Tuning a nanobody against an L7ae-like ribosomal protein

The target is a 50S ribosomal protein L7ae-like protein from Clostridia, possibly a single domain of it. All structures and binding effects here are computed rather than measured, and they may be mistaken.

Target sequence: MQPDLQDVQFFVGLKQSTEAIKNGTAKKAYIANDADDHIRLPFVALCNEKGVPLEFCETKEKLGKDFGISVCAACAVILK

Starting nanobody (VHH): EVQLVESGGGLVQAGGSLRLSCVASGITVSTAILAWYRQPPGNERDWVATIYFNNISYADSVKGRFTVSRDNAKNTLYLQMNSLEPEDTATYYCWDLKNKIWGQGTLVTVSS

In silico complex, binder last:
Amino acid sequence: MQPDLQDVQFFVGLKQSTEAIKNGTAKKAYIANDADDHIRLPFVALCNEKGVPLEFCETKEKLGKDFGISVCAACAVILK
Amino acid sequence: EVQLVESGGGLVQAGGSLRLSCVASGITVSTAILAWYRQPPGNERDWVATIYFNNISYADSVKGRFTVSRDNAKNTLYLQMNSLEPEDTATYYCWDLKNKIWGQGTLVTVSS
């Protein structure tokens, strides 16, 4: 997985990602395969409900690294 | 009650193709979060691909060579594997993410 972060805004983490999906500002969402189920299942369902493209990422560690943070991330979005 | 049964594995030469099947019962393939994993001999299980509705994601190592599809009428998940290489040798498993159910696996051996 290789998100294109050049000249794009993004959020990392459940709260901001969920808000962006709900309010229509999310362009694409990302979810880690090893995210906790109580995060992963509702997040995936929300993306489907709102028609936001979703990509599954191998691990929380890889997702965090891809978005340039030093910690693991369960989910993220890039903005329109 | 959820059951996943993989089939279609076998011995194939490098450069060849195989299609694996995963027949599901107790869940509906068209709405489930389903994945393919593989376990090379003596190694840990590696993610291959995940499908959920129209979202399909692939591990970097298989992009462009493997394709996931479904046949909803047969409640079956498929993995079309093309341009196979010896490093693709593994037992392939399908996985139901929500119920945490694995199939029994089907062995793929790719010879050079």

Residues are numbered sequentially along each chain, not by an antibody scheme. The starting design sits across a target helix and a neighbouring strand. Target F56, on the strand, is surrounded by the binder's I33 in CDR1, W47 in the framework, and T50, Y52 and S57 in CDR2. Binder N55 and S57 hydrogen-bond to the backbone of target L54 and F56, respectively. Along the helix, binder Y52 meets V44, F53 meets N48 and L97 meets R40. Binder K100, in CDR3 with L97, forms a salt bridge with target D37 but lies near the like-charged R40.

The first variant, I33V/Y52M, ranks far worse than the starting design. Both original side chains lie against target F56, and Y52 also covers V44. Valine is shorter than isoleucine, and methionine trades a rigid ring for a flexible chain, so the pair may loosen this hydrophobic cluster. The variant has no reliable pose from which to read new contacts.

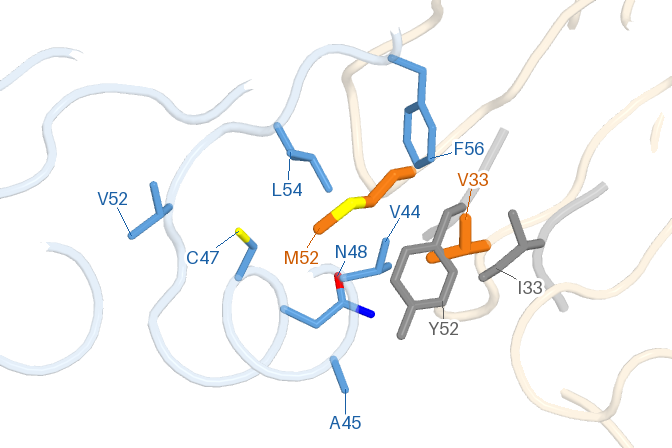
Y52M and I33V near target V44, N48 and F56, with old side chains in gray, new ones in orange and target residues in blue. In every panel, a dashed line is a polar contact in that particular model; only those that persist from model to model count as bonds in the text.

With T50I/Y52H/F53I, predicted affinity falls sharply. These CDR2 positions originally touch target F56, V44 and N48. Isoleucine removes the hydroxyl at 50 and the ring at 53, while histidine puts a smaller, more polar ring on a nonpolar patch. The model cannot place this variant with confidence, and the three effects cannot be separated.

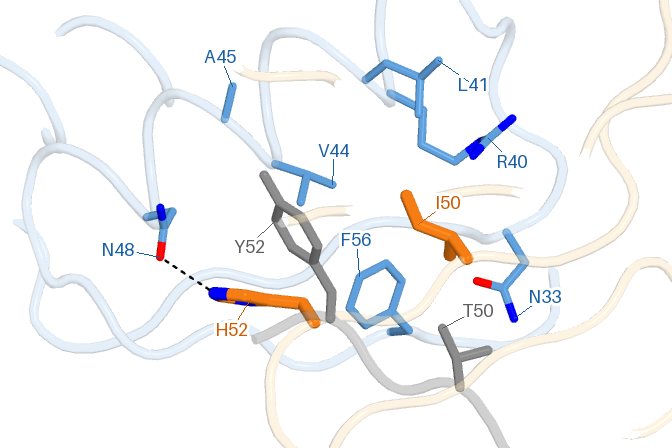
Y52H and T50I beside target N33, V44 and F56.

Y52V/N55L/K98Y is expected to reduce affinity greatly. Valine has far less reach toward target V44 and F56 than tyrosine, and a leucine side chain cannot reproduce the hydrogen bond from N55 to the target L54 backbone. Binder K98, in CDR3, only grazes target L41. No dependable pose emerges to show what tyrosine does there.

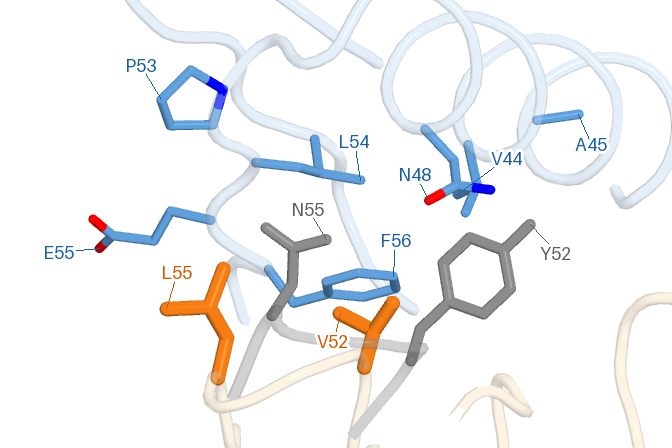
Y52V and N55L with target V44, L54 and F56.

Next comes F53G/K100Y, which ranks much worse than the start and has no settled binding mode. Glycine removes the side chain resting on target N48. Tyrosine at 100 relieves the repulsion from target R40 but gives up the salt bridge to D37. Weakened contacts at both ends of the helix are a plausible explanation.

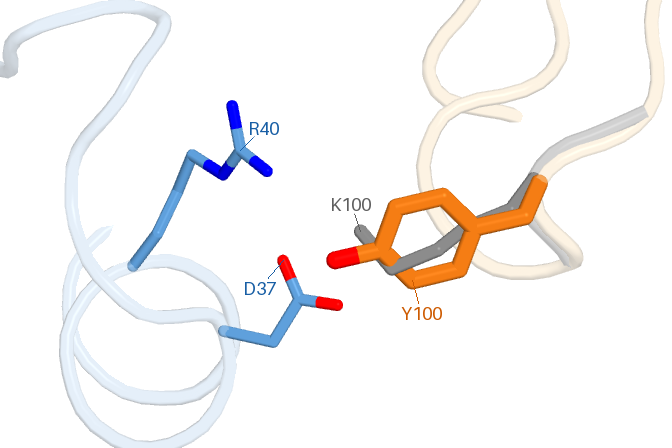
K100Y laid onto the starting pose, next to target D37 and R40.

For Y52F/S57D, the predicted loss of affinity is large, and the pose is uncertain. Phenylalanine keeps the ring at 52 and drops only its hydroxyl. Aspartate at 57 replaces a hydrogen-bond donor with a negative charge against the backbone and ring of target F56. That looks the harsher change, although this variant cannot establish it.

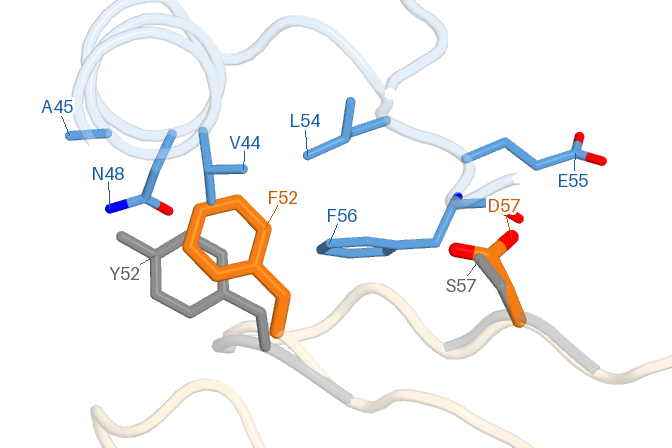
Y52F and S57D laid onto the starting pose, near target V44, E55 and F56.

F53Y/N55L/S57I ranks far below the starting design. Tyrosine adds a hydroxyl to the ring beside target N48, while leucine and isoleucine replace the polar side chains that bond to the backbone of target L54 and F56. An exposed strand edge offers polar groups that hydrocarbon cannot satisfy, which may be why no convincing pose is found.

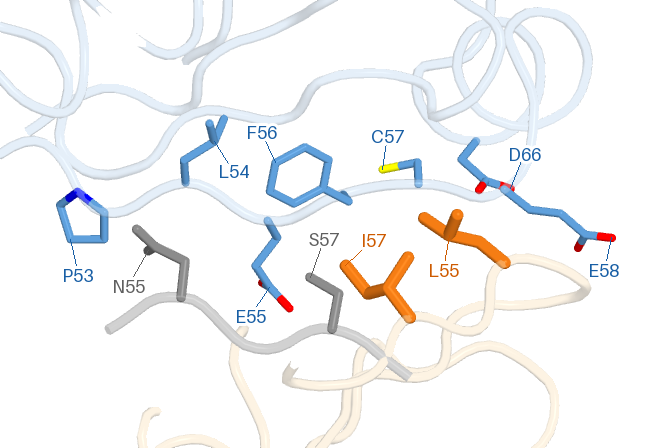
S57I and N55L along the target strand at L54, E55 and F56.

Predicted affinity drops steeply with T50I/F53L. Binder T50 sits against target F56, where the larger isoleucine could crowd the cluster, and leucine offers target N48 less surface than phenylalanine does. Without a trustworthy pose, both ideas remain guesses.

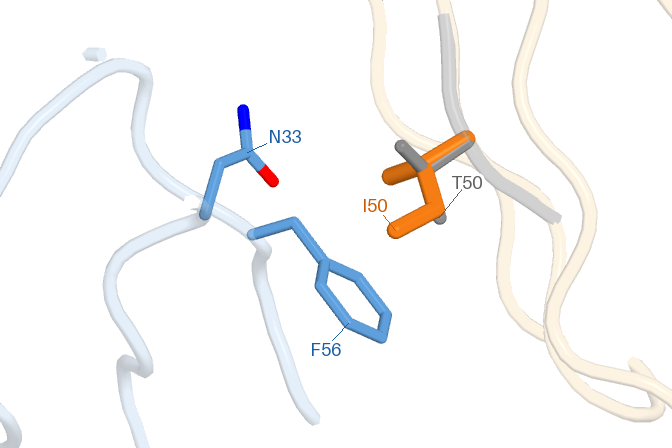
T50I laid onto the starting pose, beside target N33 and F56.

Y52L/F53L/L97P also ranks far worse, with its placement unresolved. The leucines replace the rings covering target V44, F56 and N48. Proline takes the place of the leucine lying on target R40 and restricts the CDR3 backbone, so lost packing and an altered loop could both contribute.

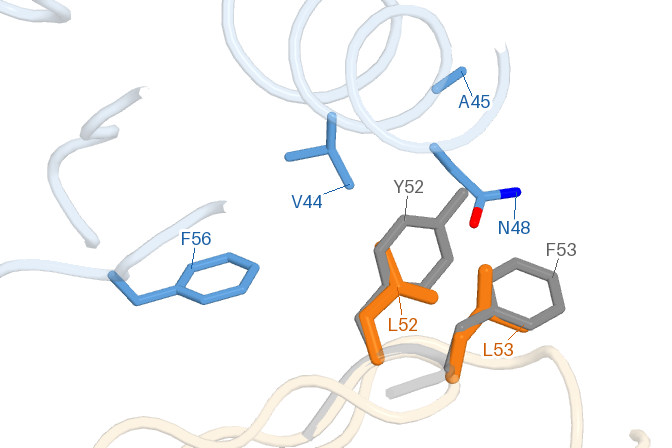
Y52L and F53L laid onto the starting pose, facing target V44, N48 and F56.

Y52M/F53Q/K98L is expected to enhance affinity, and it becomes the best design so far. Methionine at 52 keeps target V44 and F56 and extends to C47, N48 and L54. Where F53 merely rested on target N48, glutamine hydrogen-bonds to both its side chain and its backbone, as suits one amide facing another. L98 only brushes target L41 and A45.

The surroundings shift too. Binder I33 moves from target F56 to N48, L97 gains V44, N55 loses its hold on L54, and binder D60 approaches the like-charged target E58. The new hydrogen bonds may outweigh these costs, but no single change can be credited. Y52M was also part of the first variant, so its company evidently matters.

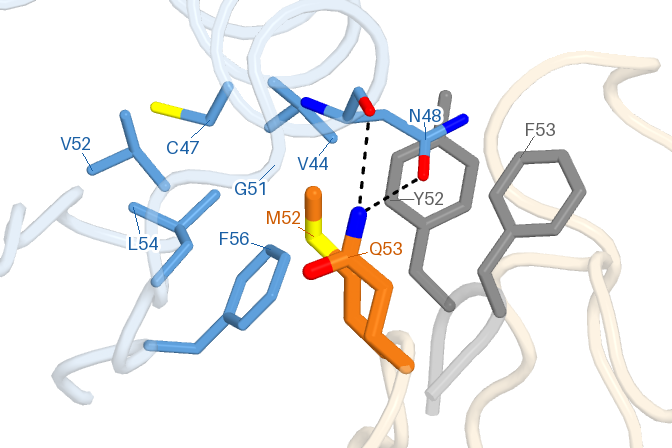
Y52M and F53Q with target V44, C47, N48, L54 and F56.

Built on this design, T50Y/Q53Y/L98W ranks far worse. Tyrosine at 53 gives up the amide that bonds to target N48, while large rings replace T50 against target F56 and L98 near L41 and A45. The added bulk may not fit, though the pose is too uncertain to locate a clash.

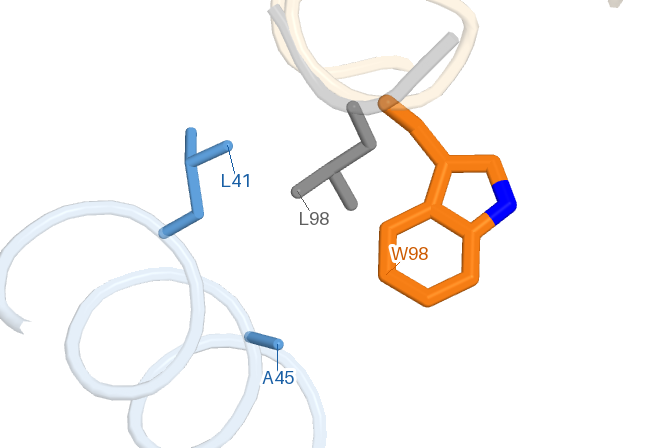
L98W laid onto the pose of the Y52M/F53Q/K98L design, near target L41 and A45.

With M52Y/L97D, predicted affinity rises sharply, and this variant takes over as the best design so far. The restored tyrosine covers target V44, N48 and F56, letting go of C47 and L54. At 97, leucine had been lying against target L41, V44 and F56. Aspartate instead forms a salt bridge with target R40, despite the nearby negative charge of D37. Binder D97 and K100 now present opposite charges to target R40 and D37, respectively.

Binder I33 returns from target N48 to F56, and N55 regains its bond to the L54 backbone. Q53 loses its hydrogen bonds and simply rests on target N48, so those bonds are not needed for a high rank. The gain probably reflects the charge pairing, the restored packing or both.

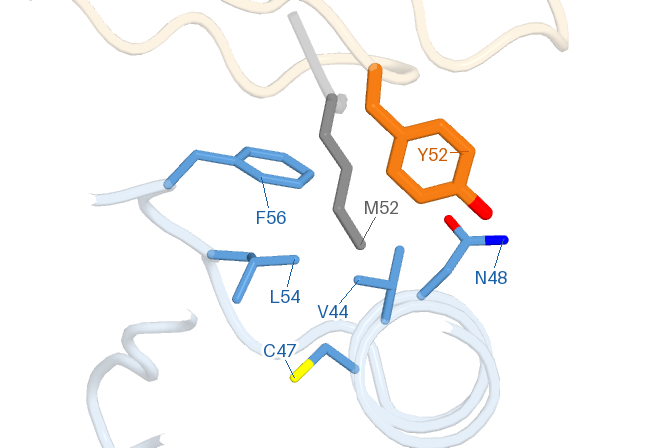
M52Y among target V44, C47, N48, L54 and F56.

I33L/Q53A/D97T is expected to reduce affinity substantially relative to that design. Leucine at 33 still contacts target F56, but alanine at 53 hardly reaches N48. Threonine at 97 only skims target R40 and L41, and the salt bridge is gone. The contacts point toward the losses at 53 and 97, without distinguishing between them.

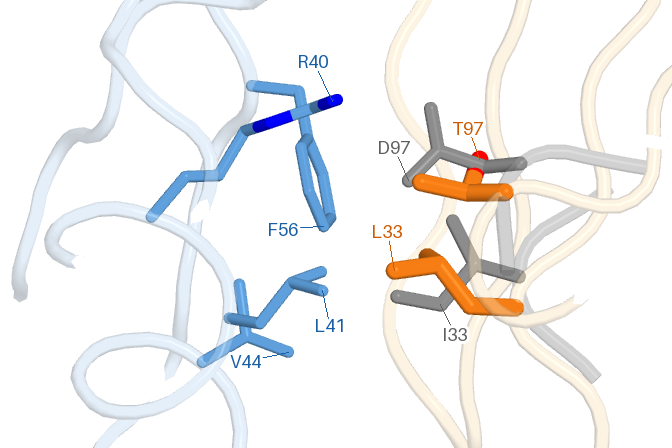
I33L and D97T near target R40, L41, V44 and F56.

S57T/D97A/K100N ranks far worse than the best design so far and yields no credible pose. Threonine keeps a hydroxyl at 57 but adds a methyl group beside target F56. The other changes remove the binder's charged partners for target R40 and D37, which seems the likelier cause.

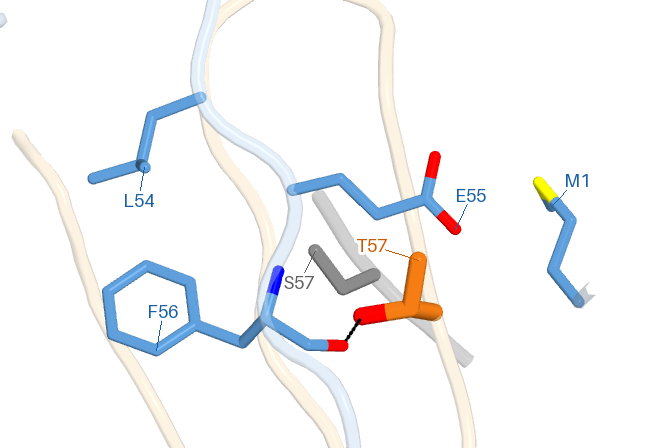
S57T beside target L54, E55 and F56.

Under D97L/L98K, predicted affinity falls a long way, and the binder's position becomes uncertain. Leucine at 97 cannot pair with the charge of target R40, and lysine replaces a leucine that now lies firmly against target L41. These reversions leave F53Q as the only difference from the start. Glutamine alone therefore does not reproduce the gain, and the two CDR3 residues matter at least as a pair.

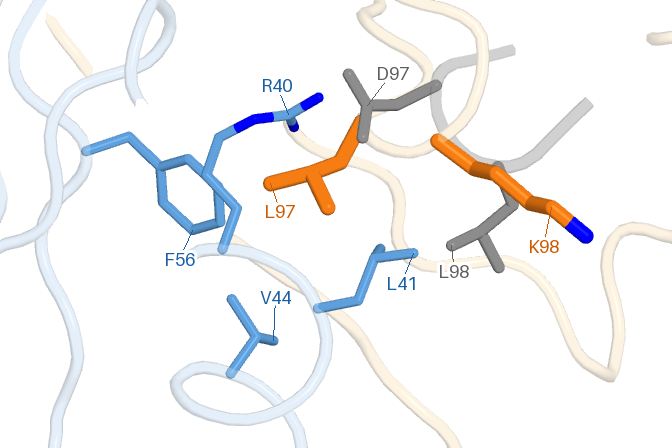
D97L and L98K with target R40, L41, V44 and F56.

I33F/S57T/D97Y likewise ranks much worse. Positions 33 and 57 both border target F56 and both become bulkier, while tyrosine at 97 removes the negative charge facing target R40. Crowding and the lost salt bridge are reasonable suspects, but no pose is firm enough to check them.

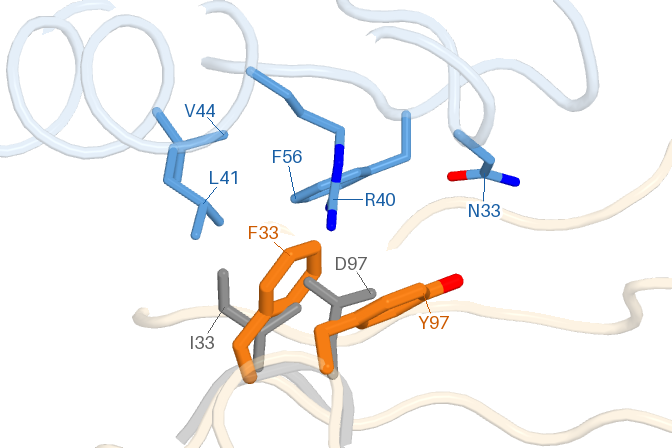
I33F and D97Y laid onto the pose of the best design so far, near target R40, V44 and F56.

I33F/Q53G/D97L brings a large fall in predicted affinity. Phenylalanine at 33 spreads from target F56 onto R40, L41 and V44. L97 lies against target N33 and R40, and a backbone hydrogen bond to R40 replaces the salt bridge. Glycine at 53 makes no lasting contact. Binder T50 gains a hydrogen bond to target N33 and N55 reaches F56, but W47 loses both of those target residues and Y52 leaves N48. The added packing apparently does not repay the lost charge pair and displaced contacts.

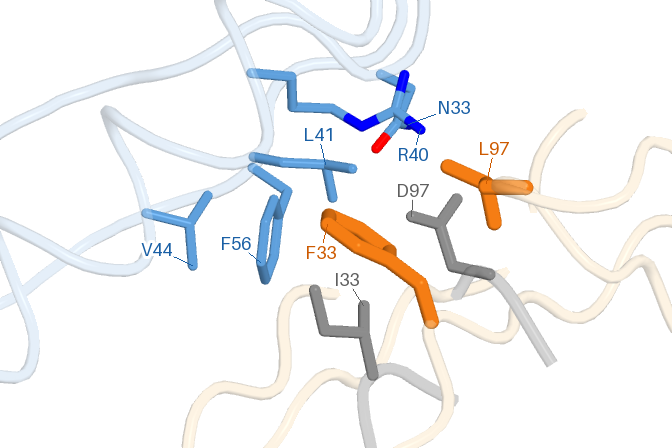
I33F and D97L facing target N33, R40, L41, V44 and F56.

The variant I33N/N55G ranks far below the best design so far. Asparagine at binder position 33 leaves target F56 and only grazes V44, and glycine at 55 no longer engages L54. Binder Y52 shifts to lie against target L54 and bond to its backbone, abandoning V44, while L98 loses L41. Both charged CDR3 residues are still present, so they seem unable to compensate for disturbed packing around the strand and helix.

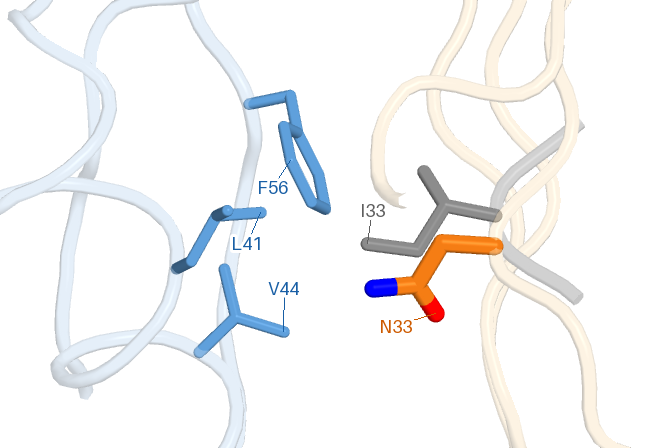
I33N near target L41, V44 and F56.

The best design overall is the starting nanobody with F53Q/L97D/K98L. It ranks far better than the start, and its interface is predicted with confidence. In its model, framework D60 also forms a salt bridge with target K62, and framework K63 touches target M1.

Final sequence: EVQLVESGGGLVQAGGSLRLSCVASGITVSTAILAWYRQPPGNERDWVATIYQNNISYADSVKGRFTVSRDNAKNTLYLQMNSLEPEDTATYYCWDDLNKIWGQGTLVTVSS

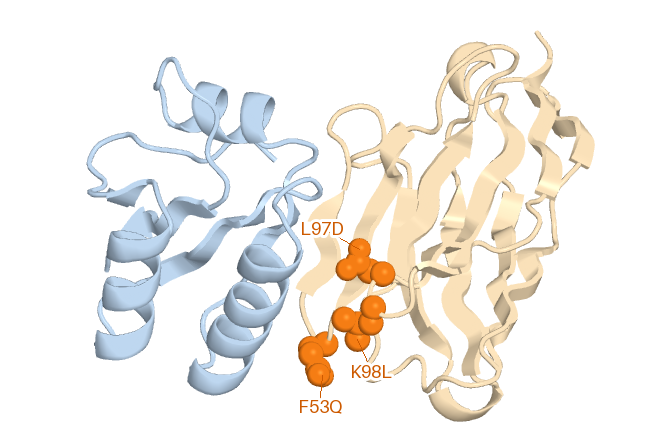
The final complex, with the target in pale blue, the binder in pale orange and the side chains that differ from the start as orange spheres.

The predictions favor a binder that encloses target F56 with I33, W47, T50, Y52 and S57, with the tyrosine ring also spanning V44 and N48. Methionine can serve at 52 in some company, but the top-ranked design has tyrosine. Along the target strand, they favor small polar side chains, N55 and S57, that bond to the backbone, although one improved variant does without the N55 bond. Along the helix, they favor an acid at 97 for target R40, a base at 100 for D37, a leucine at 98 for L41, and a side chain at 53 long enough to reach N48, such as glutamine.

The predictions argue against added bulk around target F56, hydrocarbon or negative side chains at the strand edge, very small residues at 53, and removal of the CDR3 charges. Every variant combines several changes, so these preferences are better supported as a set than one position at a time.